Editing a minibinder against a DUF4476 domain-containing protein

The target is a DUF4476 domain-containing protein from a Gemmatimonadota bacterium.

Target sequence: MLKIGVKLGWNFPAIRDDDLISYAEVCSSDRDRNEMMEVVAPHFEGGFTQWSATRLLWAFTFDSGRLDAVELFQEELQELSEQDRRYILREFSQGSSREKAEELLLR

Starting minibinder: SLEELIEEIEEAQREFQRALEDFDEDNLEELMRQFKKFNSLYRAFREALLEAARGGDSDEELAKEYIRIKRILKKLAEKFLEILRRYKKRQ

Structure prediction before any mutation:
Amino acid sequence: MLKIGVKLGWNFPAIRDDDLISYAEVCSSDRDRNEMMEVVAPHFEGGFTQWSATRLLWAFTFDSGRLDAVELFQEELQELSEQDRRYILREFSQGSSREKAEELLLR
Amino acid sequence: SLEELIEEIEEAQREFQRALEDFDEDNLEELMRQFKKFNSLYRAFREALLEAARGGDSDEELAKEYIRIKRILKKLAEKFLEILRRYKKRQ
């Protein structure tokens, strides 16, 4: 598959939601996770499902890291249904971080 | 095949590591290209692993290969970020 399809530019496909999750999971800290997400975000295509968005946020340790990820991917997360956007907000503890995430996703 | 993908991932790891060692400002695009190449192979590996699991292959052996390849990804991600931080610091 990849060997046959390796051509100039062809073997470097866009980054997908499952790839984002893999990168977040192998990082050792939320600082690294957020920096990695910033690096790969310009190459991200295809958007999220409710499940992949939930898994991405779950890879972070703290709500501050989750909030930064929501802000970074706001446009893509807004493409989810309102029901799905409400579901992924469950990854935030109640408080100011959740309120900010609600402003980004439910407004 | 899974074995073939593992060999390609290991070769891609060596190529990426070489690009990281030779990194300078003019190599950022090449570094990103190597990162995307590794990602494509890793994604293909994940897909092949799931298919092998459905085919009844030993879960223990599949888990060992997954863990090994994931460690390769972890090492590459750590080195990649380290280099990019040094690059940003110079900017």

All structures and changes in binding described here were computed, not measured.

The first variant made the edit R46->K on the binder's second helix, where the arginine hydrogen-bonded to the target's S22. Predicted binding was about the same. Lysine kept that bond and added a salt bridge to the target's D18, suggesting that either positive side chain could serve. The starting sequence remained the working design.

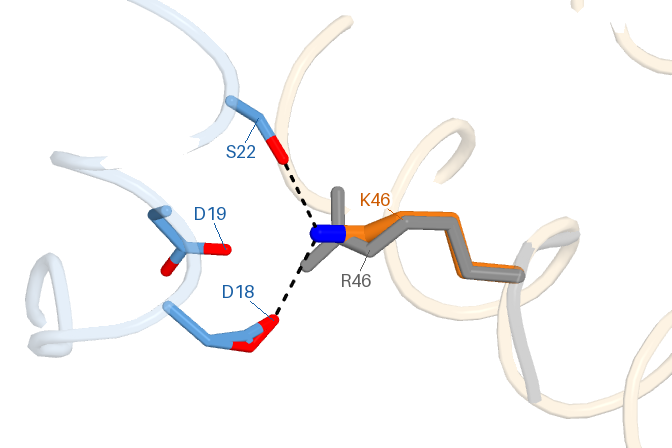
R46->K beside the target's D18, D19 and S22, with the old side chain gray, the new one orange and target residues blue. Throughout, dashed lines are the polar contacts of just the one model drawn; the description keeps to bonds found in a majority of the models.

On the same helix, M32->Q replaced a methionine resting against the target's H43. The edit was predicted to diminish binding and was dropped. The variant could not be placed reliably, perhaps because polar glutamine makes a poorer packing surface than methionine.

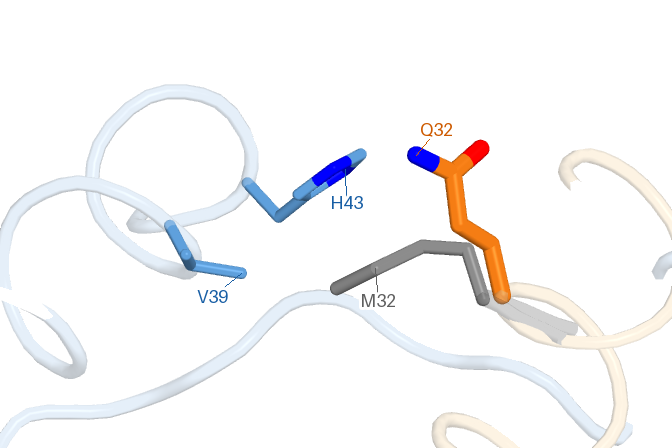
M32->Q near the target's V39 and H43, overlaid on the earlier pose.

N39->V exchanged a second-helix asparagine that both touched and hydrogen-bonded to the target's D19 and Y23. Expected affinity hardly moved, and the edit was not kept. The binder shifted, setting valine against the target's S22 and Y23. Valine's side chain cannot hydrogen-bond, but new bonds from the binder's E29 and R43 to the target may have compensated.

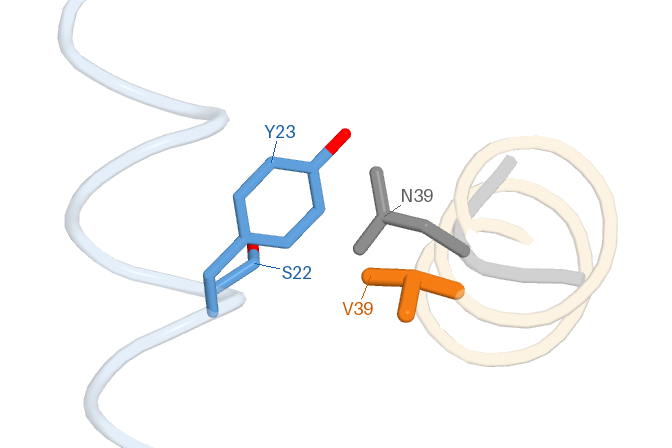
N39->V with the target's S22 and Y23, the old binder overlaid on the new pose.

R46->E reversed the charge of the arginine bonded to the target's S22. The predicted effect was negative, so arginine stayed. No dependable pose emerged, but glutamate would plausibly be repelled by the target's D18 and D19, an acidic patch that had accommodated lysine.

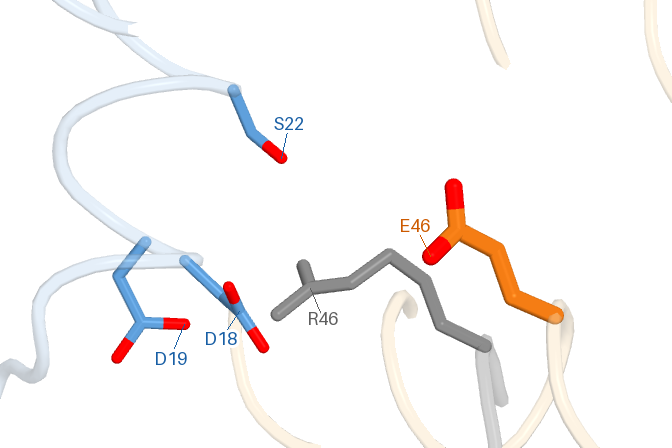
R46->E beside the target's D18, D19 and S22.

On the binder's third helix, K88->E changed a lysine with no consistent target contact. This was expected to reduce affinity and was discarded. The variant's placement was uncertain, and contacts do not explain the result, though repulsion from the target's nearby E38 is possible.

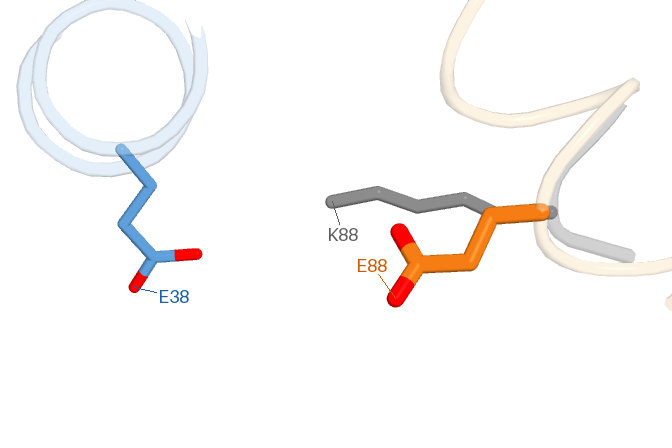
K88->E near the target's E38, overlaid on the earlier pose.

L5->K altered a first-helix leucine that also lacked a steady partner on the target. The edit was predicted to boost binding greatly, and this variant became the working design. Lysine found no lasting partner either, while the binder's M32 and F35 lost touch with the target's H43 and M36, respectively. The contacts offer no explanation for the gain.

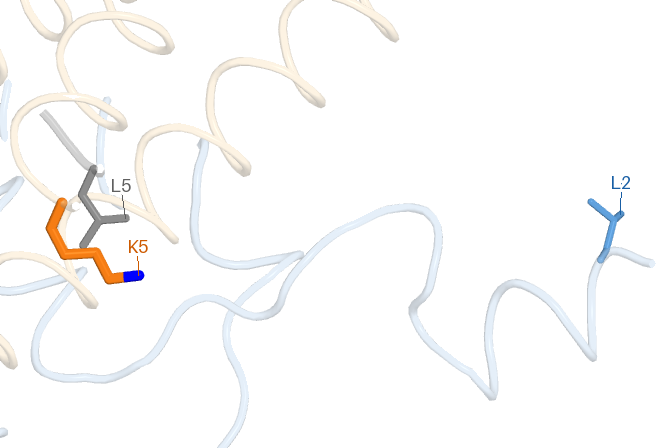
L5->K shown with the target's L2.

With K5 in place, N39->V again removed the asparagine bonded to the target's D19 and Y23. This time the predicted effect was strongly negative, and asparagine was retained. The binder had no convincing pose. Possibly the rearrangement that accommodated valine earlier was less available in this background.

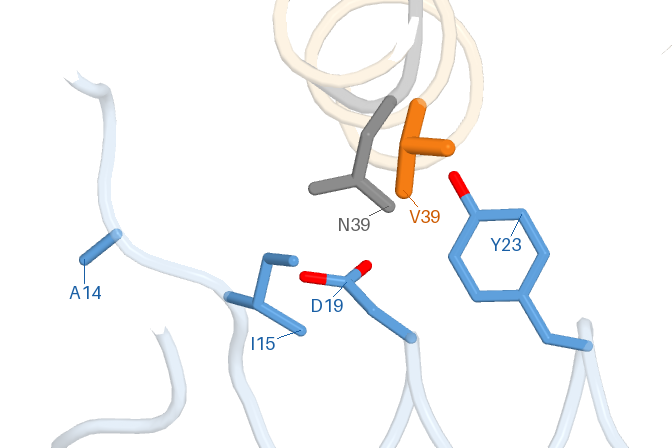
N39->V near the target's A14, I15, D19 and Y23, overlaid on the earlier pose.

R43->K swapped a second-helix arginine that formed a salt bridge with the target's D19. Expected affinity fell sharply, and the edit was set aside. With no reliable structure, the reason is tentative: lysine preserves the charge but lacks arginine's reach and its broad, hydrogen-bonding tip.

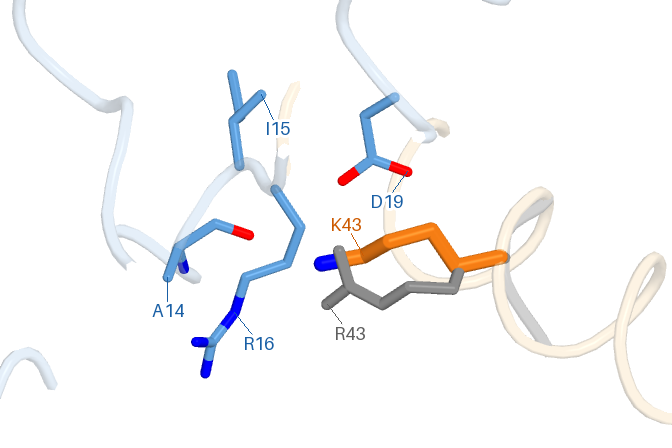
R43->K near the target's A14, I15, R16 and D19, overlaid on the earlier pose.

E29->Q neutralized a second-helix glutamate that had no stable contact with the target. It was predicted to diminish binding, leaving the working design unchanged. Glutamine only grazed the target's W10, which does little to explain the loss.

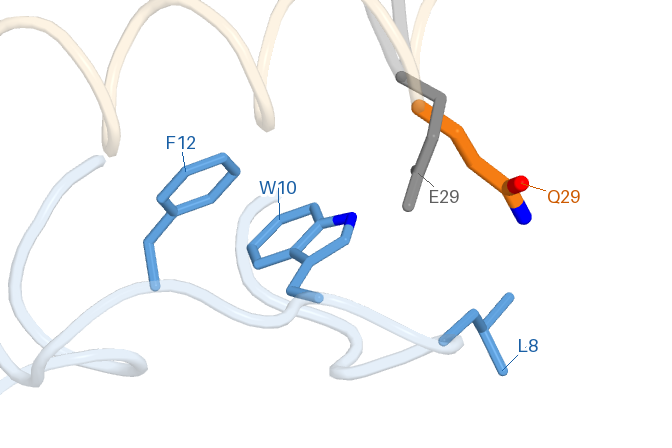
E29->Q near the target's L8, W10 and F12.

On the third helix, L73->E replaced a leucine nestled against the target's S22, Y23 and V26. The predicted effect was negative, and leucine stayed. The binder adopted a different pose, with glutamate touching only V26 of that group. A charged side chain probably suited this largely nonpolar surface poorly.

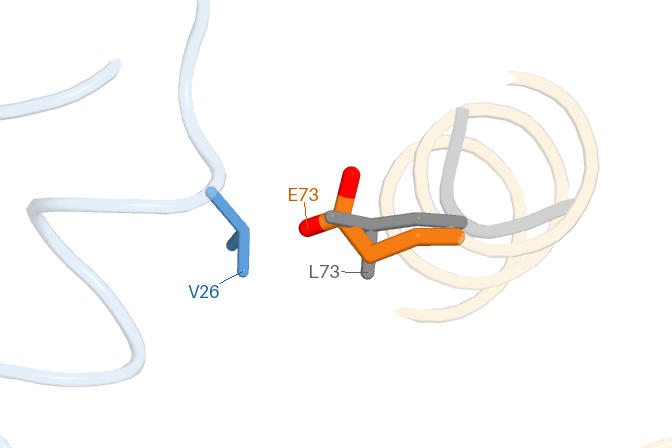
L73->E with the target's V26, the old binder overlaid on the new pose.

One turn along, A77->V enlarged an alanine that just brushed the target's V26 and M36. This was expected to enhance affinity substantially, and V77 joined K5 in the working design. Valine pressed against the target's Y23, V26 and M36, its extra methyl groups apparently filling hydrophobic space that alanine left open. The binder's F35 also regained the target's M36, and its R43 settled against the target's R16.

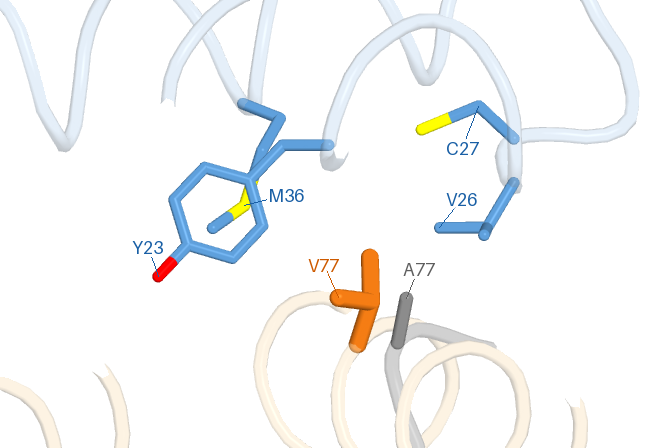
A77->V among the target's Y23, V26, C27 and M36.

N39->V was then made in this background, where asparagine still hydrogen-bonded to the target's D19 and Y23. Binding was predicted to diminish greatly, so the edit was rejected. Valine lay against the target's S22, Y23 and V26 in a shifted pose that pulled the binder's F35 away from the target's I15 and V40. A shift like the one tolerated in the starting design may have cost more once there was a better fit to disturb.

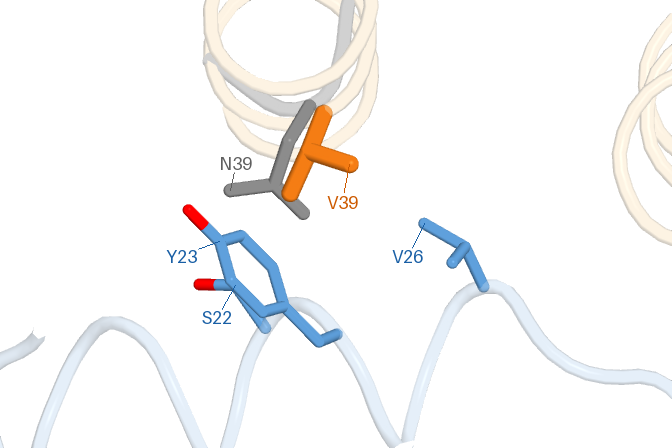
N39->V with the target's S22, Y23 and V26, the old binder overlaid on the new pose.

L81->D changed a third-helix leucine lying across the target's D32, E35 and M36. The predicted effect was strongly negative, and the edit was dropped. No trustworthy pose was found, but aspartate would likely give up the packing against methionine while bringing a negative charge close to two acidic residues.

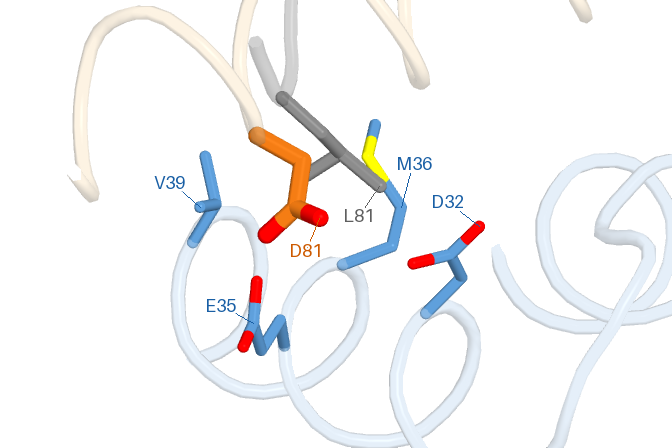
L81->D near the target's D32, E35, M36 and V39, overlaid on the earlier pose.

R43->K was also revisited. Here arginine formed a salt bridge with the target's D19, hydrogen-bonded to the backbone of its A14 and leaned on its R16 despite their like charges. The edit was expected to reduce affinity and was not adopted. Lysine paired with the target's D18 and D19 but lost the A14 and R16 contacts, while the binder's R46 lost its own bridge to D19. Both lysine variants at position 43 suggest that charge alone was insufficient.

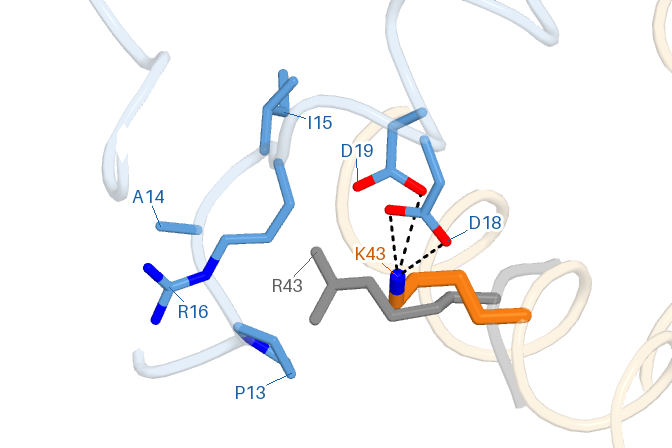
R43->K among the target's P13, A14, I15, R16, D18 and D19.

K70->S shortened a third-helix lysine that rested on the target's V26. It was predicted to diminish binding greatly, so lysine remained. Serine scarcely reached V26, suggesting that lysine's long hydrocarbon stem had provided useful packing, though the lost charge may also have mattered.

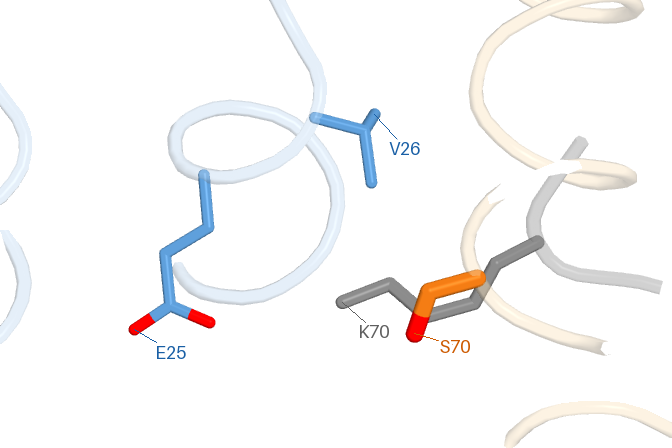
K70->S beside the target's E25 and V26.

R33->A trimmed a second-helix arginine lying against the target's W10 and F12. Expected affinity was essentially unchanged, and the working design kept its arginine. Alanine only skimmed F12, while the binder's N39 gained contact with the target's I15. The arginine's packing was either dispensable or offset by that gain.

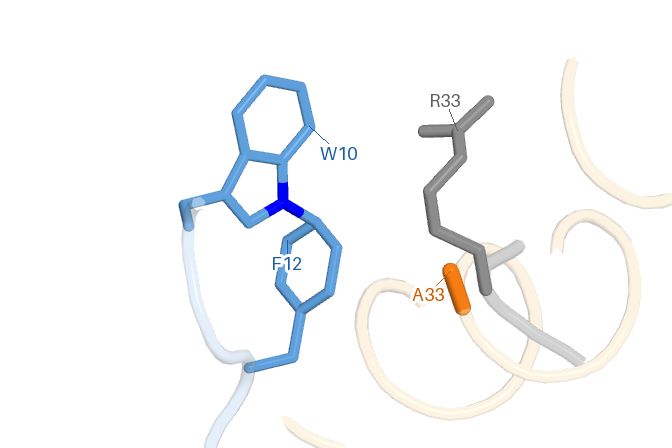
R33->A beside the target's W10 and F12.

The best design overall carried L5->K and A77->V. It was predicted to bind far better than the start, with a confidently modelled interface.

Final minibinder: SLEEKIEEIEEAQREFQRALEDFDEDNLEELMRQFKKFNSLYRAFREALLEAARGGDSDEELAKEYIRIKRILKKLVEKFLEILRRYKKRQ

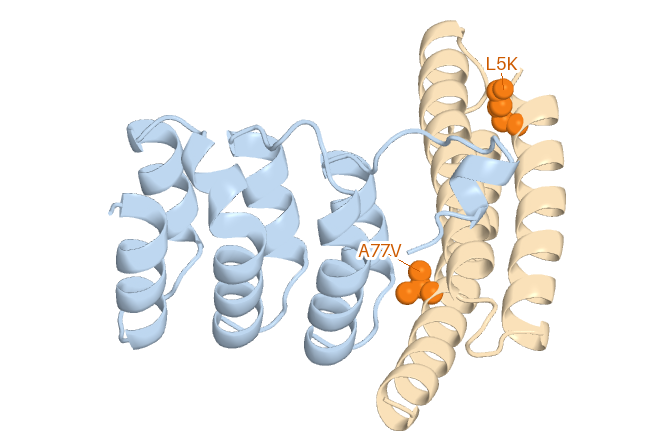
The whole final complex, with the target pale blue, the binder pale orange and the side chains that differ from the start as orange spheres.

Against this target, the predictions favor nonpolar side chains on the binder's third helix: L73 and V77 over the target's Y23 and V26, and L81 against its M36, with the long K70 also covering V26. In the final model, the binder's F35, F80 and L84 extended this packing and its R85 paired with the target's D32 and E35, though none of these was edited. On the second helix, the predictions favor asparagine at 39 for hydrogen bonds to the target's D19 and Y23, arginine specifically at 43, and a positive charge at 46. Position 33 tolerated alanine, and lysine at 5 was favored for reasons the contacts do not reveal.

The predictions argue against acidic residues at binder positions 46, 73, 81 and 88, glutamine at 29 or 32, and serine at 70. They also disfavor valine at 39, which was neutral in the starting design but costly in the improved ones.